Researcher: The target is an HD domain-containing protein from Bacteroidota.

Target sequence: MRYQELEKFVLVELEKNLSPKLTYHGVHHTRDVLQICIAHCKRFQLNQENTTLLKTGALMHDTGFLYTYDEHEKKGVEIAERILPRFKFSKRAIKIISGLIMATKVPQEPKTGLEEIICDADLDYLGRDDFYPISESLFEELKQFKGLTDRNKWNQIQVSFFESHQFHTEWAQKYRAPVKAKYLEELKEIVK

Starting minibinder sequence: MTFDEAWDSEEGEMFFLRALFRSPGYKDAEEYLDSEEARKLFEEKLPPEYYEEFKKRMLEEFNQ

The two are predicted to dock like this:
């Protein structure tokens, strides 16, 4: 698995070719999710194989946005299946990475420990101090791609999403969920 | 170098992979492959006489 060559290639191409209208799903989001996954690999003492699989899932999970806004996870799997063999990933590794990419689809239903980790990493911002700026970038993106201009409707969507979502790992439940719960209460006051 | 050697080379594979990431910025894959950008990238590393056959085979793969 030639991960370092893959990472360099994918990040360069995403930065160059993702639509600038993707204010949330830009290369900065891929970098953020990747850094969170790297921290978790150390925190949970993952072996090198699982570390590489998780990082590759994070790296590839949003590549589908090059082609489509809707069902980008499916397109991301297609891109991964095409590119990963050329970086010496085995068929088994590609299957696991495809599962990681698909697991990020909302509503998240992770089926493995690695899938739980990437799902939490993908939504880590819900429990962080930089939530509101990142949330605003998603609202701007949805204006561009879905015509969502009504802030009251956006706030209602956020409340509904927060209520239906739960972090999957014990770490995120302990260290991210309390801050997410605070934001949920703030958002509920806004929609009243 | 033969065409098949170019197609199977690291340089040939990277040209194909770049097309996967760059063609969505164009109308379609053929428009990308007809662009000055694509031709310049190809000619930096690969024999120019192979370009038209390379393009043909790439479009066949993109349409599968």
């Amino acid at each position: 698995m030639r991960y370092q060559e893959l990472e360099k290639f994918v990040l360069v191409e995403l930065e160059k070719n993702l639509s600038p209208k993707l204010t949330y799903h830009g290369v900065h989001h891929t970098r953020d999710v990747l850094q969170i996954c790297i921290a978790h690999c150390k925190r949970f003492q993952l072996n090198q194989e699982n570390t590489t699989l998780l990082k590759t899932g994070a790296l590839m999970h949003d590549t589908g946005f090059l082609y489509t806004y809707d069902e980008h996870e499916k397109k991301g799997v297609e891109i991964a299946e095409r590119i990963l063999p050329r970086f010496k990933f085995s068929k088994r590794a590609i299957k696991i990475i495809s599962g990681l990419i698909m697991a990020t689809k909302v509503p998240q239903e992770p089926k493995t420990g690695l899938e739980e980790i990437i799902c939490d990493a993908d939504l880590d911002y819900l429990g962080r101090d930089d939530f509101y700026p990142i949330s605003e970038s998603l609202f701007e993106e949805l204006k561009q791609f879905k015509g969502l201009t009504d802030r009251n409707k956006w706030n209602q969507i956020q409340v509904s999403f927060f209520e239906s979502h739960q972090f999957h790992t014990e770490w995120a439940q302990k260290y991210r969920a309390p801050v997410k719960a605070k934001y949920l209460e703030e958002l509920k006051e806004i929609v009243k | 170098m033969t065409f098949d050697e170019a197609w199977d080379s690291e340089e040939g594979e990277m040209f194909f992979l770049r097309a996967l990431f760059r063609s969505p910025g164009y109308k379609d894959a053929e428009e990308y492959l007809d662009s000055e950008e694509a031709r310049k990238l190809f000619e930096e590393k690969l024999p120019p006489e192979y370009y038209e056959e390379f393009k043909k085979r790439m479009l066949e793969e993109f349409n599968q």

Modeller: Every structure here, and every gain, loss or lack of change, is computed rather than measured.

Researcher: What does the binder mutant E10D/E13A/L17P/E37L do?

Modeller: In the binder's second helix, E10 sits near the like-charged target E5, E13 grazes target R86, and L17 rests against target F9, I83, R86 and F87. Binder E37, in helix 4, has no lasting contact. The modelled interaction gets stronger, making this the running best. D10 forms a salt bridge with target R2, the A13 backbone hydrogen-bonds to R86, and P17 keeps the leucine's partners except F87. Relieved repulsion and smaller side chains may help, though no mutation is isolated.

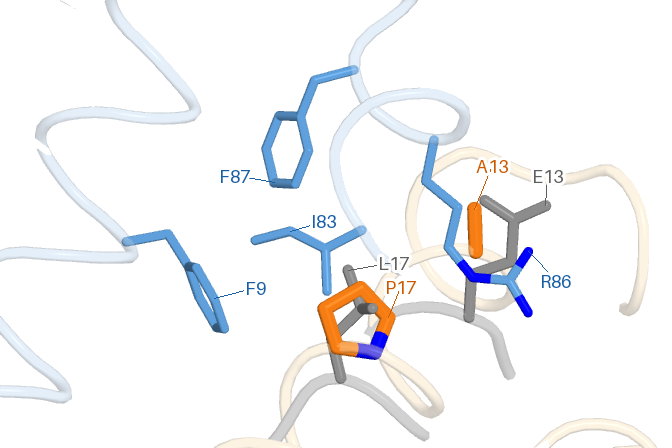
Binder L17P/E13A beside target F9, I83, R86 and F87, with old side chains gray, new ones orange and target residues blue. Throughout, dashed lines are the polar contacts of just the one model drawn; the text goes by what most predictions agree on, which may be fewer bonds.

Researcher: Building on that, what about F21L/S23R?

Modeller: Binder F21 nestles among target F9, V10, E13, T63, L66, I79 and I83, while S23 hydrogen-bonds to target Y67. This mutant scores far below the running best and has no reliable placement. Leucine may underfill that largely hydrophobic pocket, or replacing serine may cost its hydrogen bond.

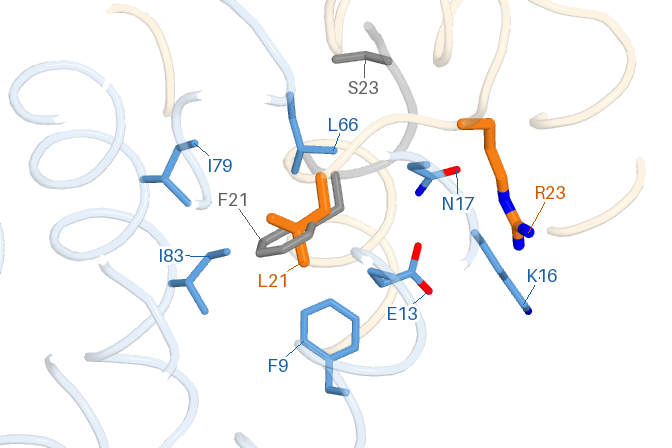
Binder F21L/S23R with target F9, E13, L66, I79 and I83.

Researcher: And P17R/P24A/L37E/E61Y?

Modeller: Binder P17 touches target F9, I83 and R86, P24 lies against target L66 and Y67, and L37 has no stable partner. E61, in helix 5, makes a backbone hydrogen bond with target R82 and a salt bridge with R86. The modelled interaction gets much weaker, leaving the pose uncertain. Adding arginine and removing glutamate near target arginines plausibly creates repulsion.

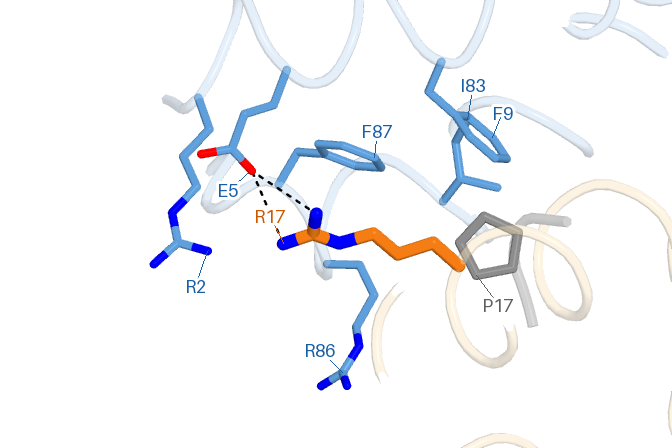
Binder P17R with target F9, I83, R86 and F87.

Researcher: How does F16M/P17R/E61Y/Q64E fare?

Modeller: Binder P17 and E61 have those same partners, F16 leans on target R82 and R86, and the terminal Q64 brushes R82. It scores far below the running best, with no dependable pose. The recurrence of P17R/E61Y casts suspicion on that pair without separating the two.

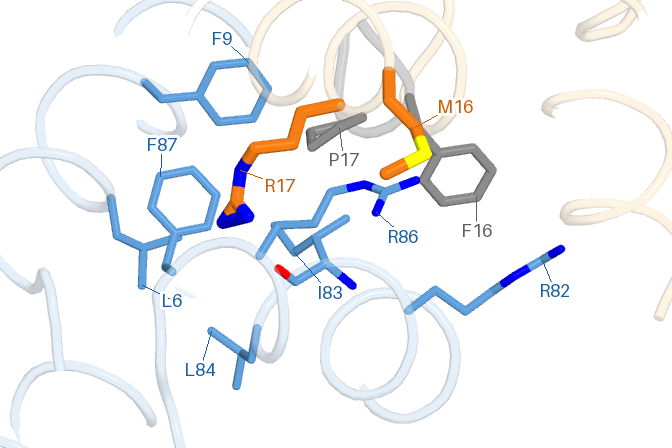
Binder P17R/F16M, overlaid on the earlier pose, with target F9, R82, I83 and R86.

Researcher: What happens with F21I/R22N?

Modeller: Binder F21 occupies the hydrophobic pocket, and R22 pairs with target E13, although near the positive K16. The modelled interaction weakens sharply, and new contacts cannot be assigned. Branched isoleucine may fit poorly where a flat ring sits, and asparagine cannot supply the salt bridge.

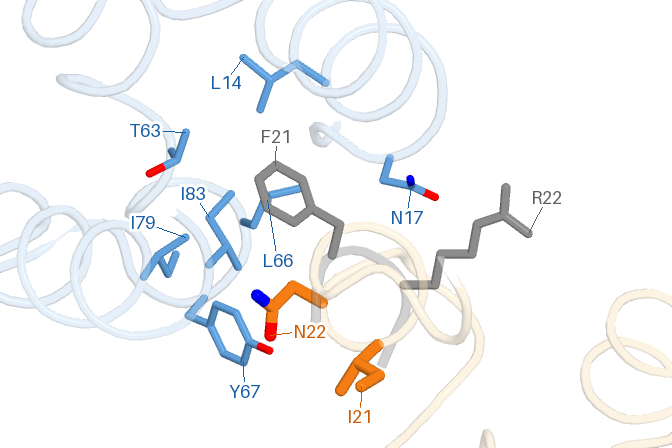
Binder F21I/R22N, overlaid on the earlier pose, with target L14, T63, L66, I79 and I83.

Researcher: What about D10E/P24A?

Modeller: Binder D10 pairs with target R2, and P24 meets target L66 and Y67. The mutant scores far below the running best, without a trustworthy pose. Glutamate might restore the repulsion from target E5, while alanine lacks the proline ring that offers both contact surface and backbone restraint.

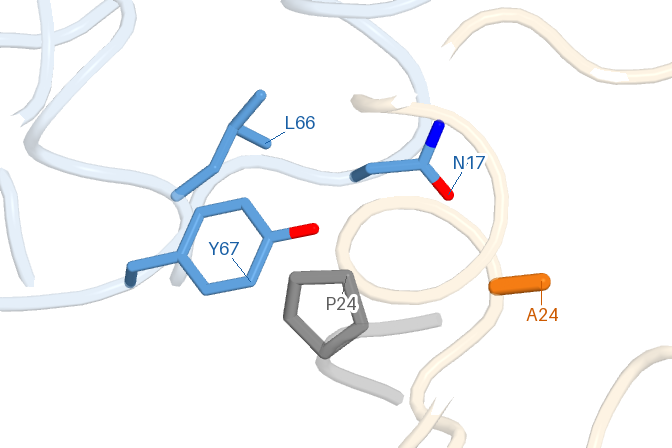
Binder P24A, overlaid on the earlier pose, with target N17, L66 and Y67.

Researcher: And M14E/F16M/S23W/E61Y?

Modeller: Binder M14 covers target F9 and F87, S23 hydrogen-bonds to target Y67, and both F16 and E61 engage target R82 and R86. A much weaker modelled interaction results, with the placement unresolved. Putting a charge against two aromatic rings is one possible cost among several.

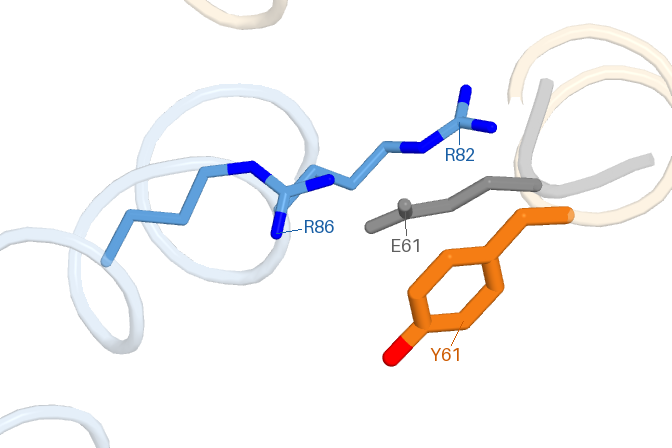
Binder E61Y, overlaid on the earlier pose, with target R82 and R86.

Researcher: What does D10A/F16W/P17G/S23T do?

Modeller: Binder D10 pairs with target R2, F16 lies along target R82 and R86, P17 meets target F9, I83 and R86, and S23 bonds to target Y67. This mutant scores above the running best and replaces it. A10 touches R2, W16 retains both arginines, and G17 and T23 only skim the target. Binder W7 now rests on R86, and binder D8 gains a backbone hydrogen bond with R2. Removing bulk at 17 may let neighbours settle differently, but several polar contacts vanish, so the explanation is incomplete.

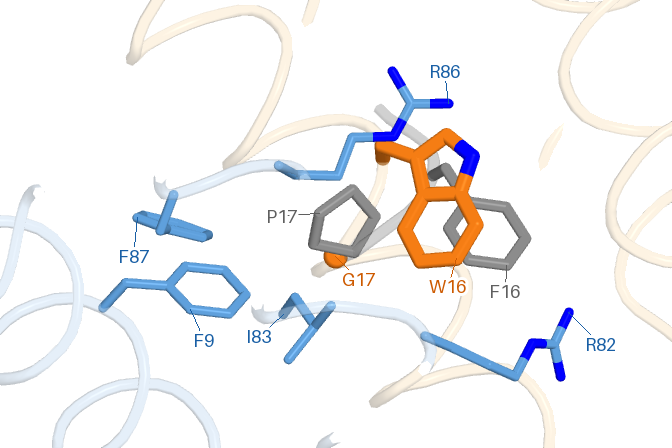
Binder F16W/P17G with target F9, R82, I83, R86 and F87.

Researcher: From there, how does R18Y/L20M/T23V/F62Y compare?

Modeller: Binder R18 forms a salt bridge with target E13. L20 contacts target I79 and R82 and has a backbone hydrogen bond with Y67. Binder T23 and F62 lightly touch Y67 and R82, respectively. The modelled interaction becomes far weaker, and no clear pose emerges. Losing the charge pair or leucine's shape could be responsible.

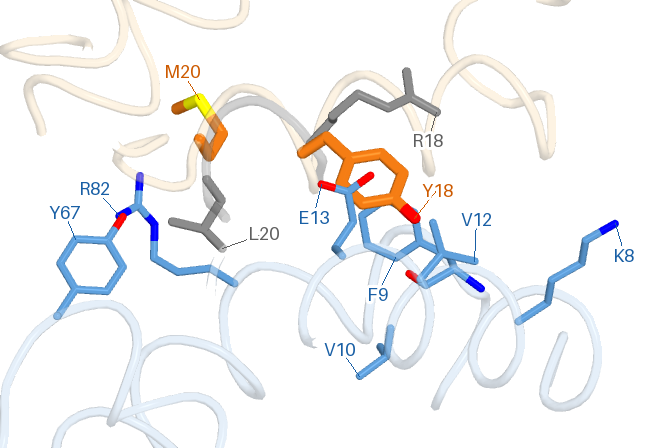
Binder L20M/R18Y, overlaid on the earlier pose, with target F9, E13, Y67 and R82.

Researcher: And G17F/R18M/L20R/F21D?

Modeller: Binder G17 skims target F9 and I83, R18 pairs with target E13, L20 meets target Y67, I79 and R82, and F21 fills the pocket. The result scores far below the running best and cannot be placed reliably. Burying aspartate is probably costly, as is bringing arginine beside target R82.

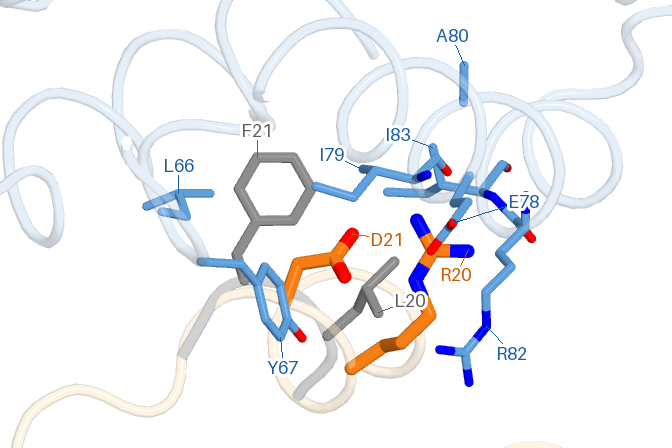
Binder F21D/L20R, overlaid on the earlier pose, with target L66, Y67, I79, R82 and I83.

Researcher: What about Y50F/E61Y, both in helix 5?

Modeller: Binder Y50 has no persistent target contact, while E61 forms a salt bridge with target R86. The modelled interaction gets much weaker. Neither new residue holds a contact, although binder M14 gains target E5 and binder R18 gains target F9. The lost salt bridge may matter, but Y50F could also affect the binder's fold.

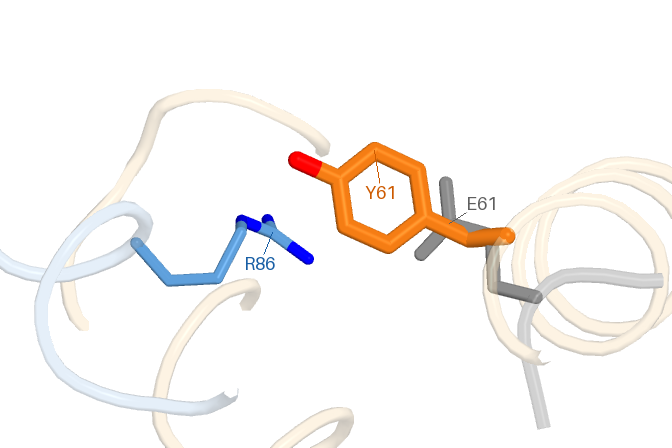
Binder E61Y with target R86.

Researcher: How does A13Y/P24S come out?

Modeller: Binder A13 tucks against target R86 and F87, and P24 against target L66 and Y67. It scores far below the running best, with uncertain geometry. Tyrosine may crowd alanine's space, and polar serine may suit the nonpolar patch less than proline does.

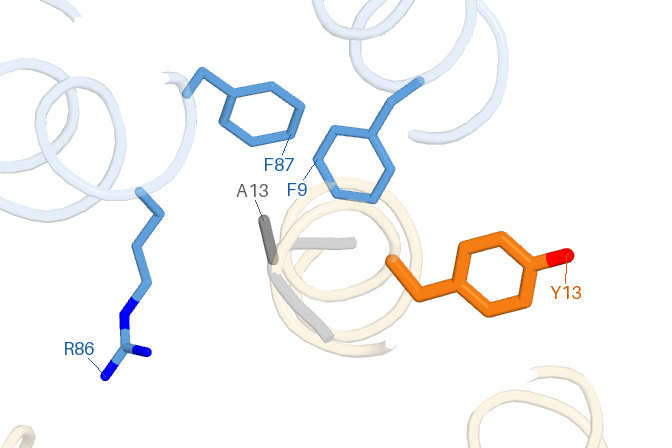
Binder A13Y, overlaid on the earlier pose, with target F9, R86 and F87.

Researcher: And W16F/R18E/R22Y/F62M?

Modeller: Binder W16 rests on target R82 and R86, R18 and R22 both pair with target E13, and F62 grazes R82. The modelled interaction is greatly weakened, and the new contacts are unclear. A likely cause is removing both positive partners of E13 while placing a negative charge nearby.

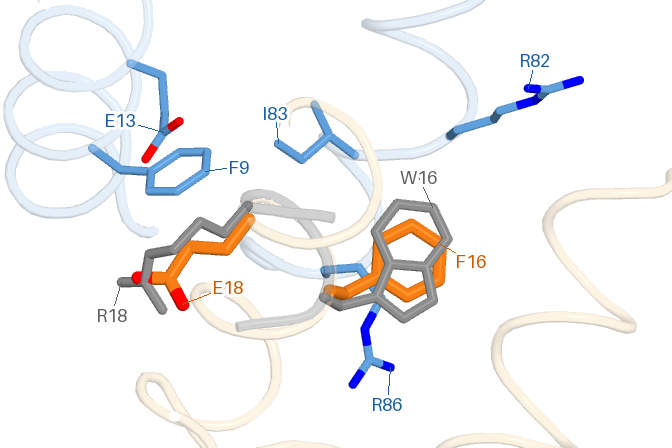
Binder W16F/R18E with target F9, E13, R82 and R86.

Researcher: What happens with A10V/W16F?

Modeller: Binder A10 touches target R2, and W16 lies along target R82 and R86. The modelled interaction gets stronger, so this becomes the running best. V10 reaches target E5 as well as R2, and F16 keeps both arginines. Binder F21 trades target I79 for L14, among other shifts. Valine's extra surface may help, though the mutations are not separated. W16F is evidently tolerated here, which suggests the previous mutant suffers from its other changes.

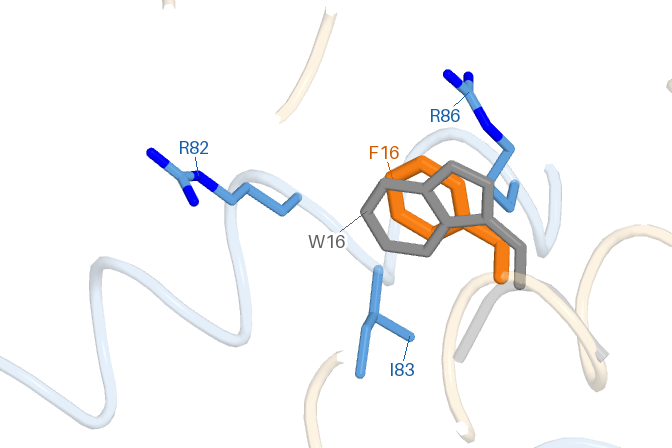
Binder W16F with target R82, I83 and R86.

Researcher: On that background, what does W7E/F16V/L20I/R22Q do?

Modeller: Binder W7, in helix 1, touches target R86, and F16 touches R82 and R86. Binder L20 meets target Y67, R82 and I83, and R22 pairs with target E13. This scores far below the running best, with no credible pose. It probably suffers from removing the rings that lie along the arginines, together with a salt bridge.

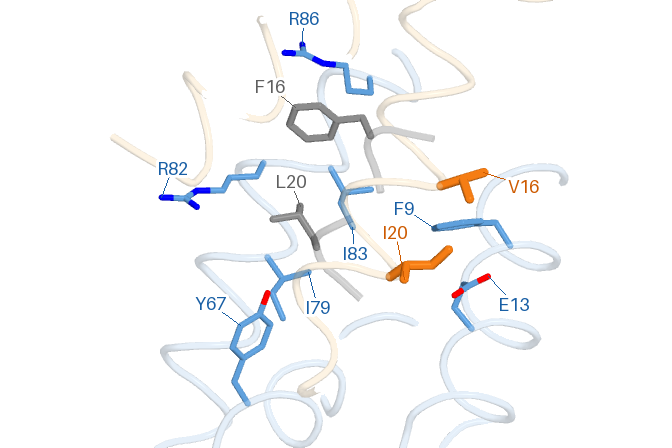
Binder L20I/F16V, overlaid on the earlier pose, with target Y67, R82, I83 and R86.

Researcher: What about G17N/F21W/R22A/E61L?

Modeller: Binder G17 sits just by target F9 and I83, F21 fills the pocket, R22 pairs with target E13, and E61 now lacks a stable partner. The modelled interaction gets far weaker, and the placement is doubtful. Asparagine and tryptophan may be too large for their sites, and alanine gives up the charge pair.

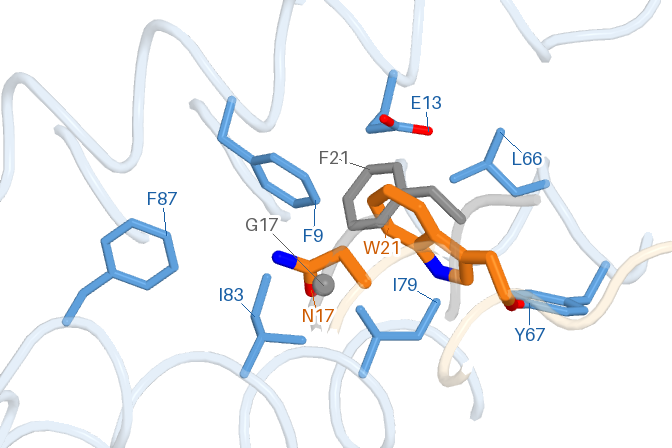
Binder F21W/G17N with target F9, E13, L66, I79 and I83.

Researcher: And A13R/F21M?

Modeller: Binder A13 sits against target R86 and F87, and F21 among target F9, V10, E13, L14, T63, L66 and I83. The mutant scores far below the running best. R13 keeps alanine's partners and gains a salt bridge with target E5, but presses against the positive R2. M21 loses L14, T63 and I83, while binder D8 and V10 lose R2. A less completely filled pocket and disruption around R2 seem to outweigh the new bridge.

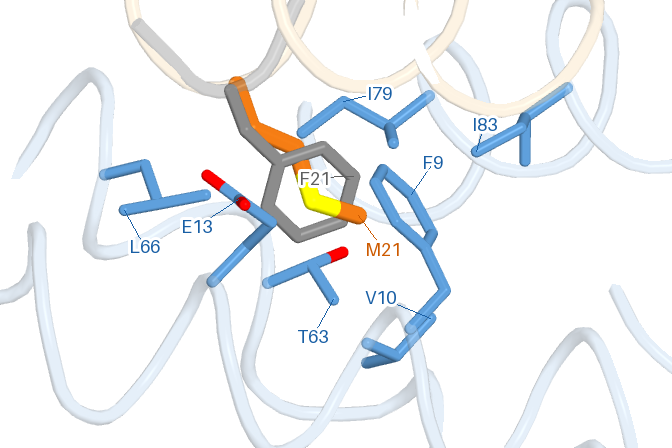
Binder F21M with target F9, V10, E13, T63, L66 and I83.

Researcher: Which design is best overall?

Modeller: The one produced by A10V/W16F, which scores far above the start and has a confidently predicted interface. Its net mutations are E10V/E13A/L17G/S23T/E37L.

Final sequence: MTFDEAWDSVEGAMFFGRALFRTPGYKDAEEYLDSELARKLFEEKLPPEYYEEFKKRMLEEFNQ

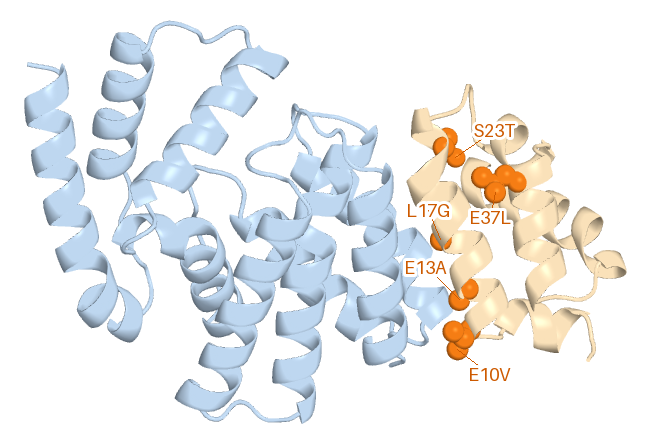
The final complex, with the target pale blue, the binder pale orange and side chains that differ from the start as orange spheres.

Researcher: What does this target want from a binder?

Modeller: The predictions favor an interface carried by helix 2, with binder F21 in the pocket lined by target F9, V10, L14, L66 and I83. Binder M14, L20 and P24 extend the nonpolar contact. They also favor aromatic rings at binder positions 7 and 16 against the target's R82 and R86 patch, and arginines at 18 and 22 facing target E13. Small residues suit binder positions 13 and 17, and valine suits 10, beside the backbone hydrogen bond between binder D8 and target R2.

They disfavor replacing binder F21 or P24, adding bulk at 13 or 17, putting charges at 14, 20 or 21, and removing the partners of target E13. Mutants replacing binder E61 also fare poorly, although its contacts in the final design do not explain why. Because every mutant combines changes, each single-position preference remains an inference.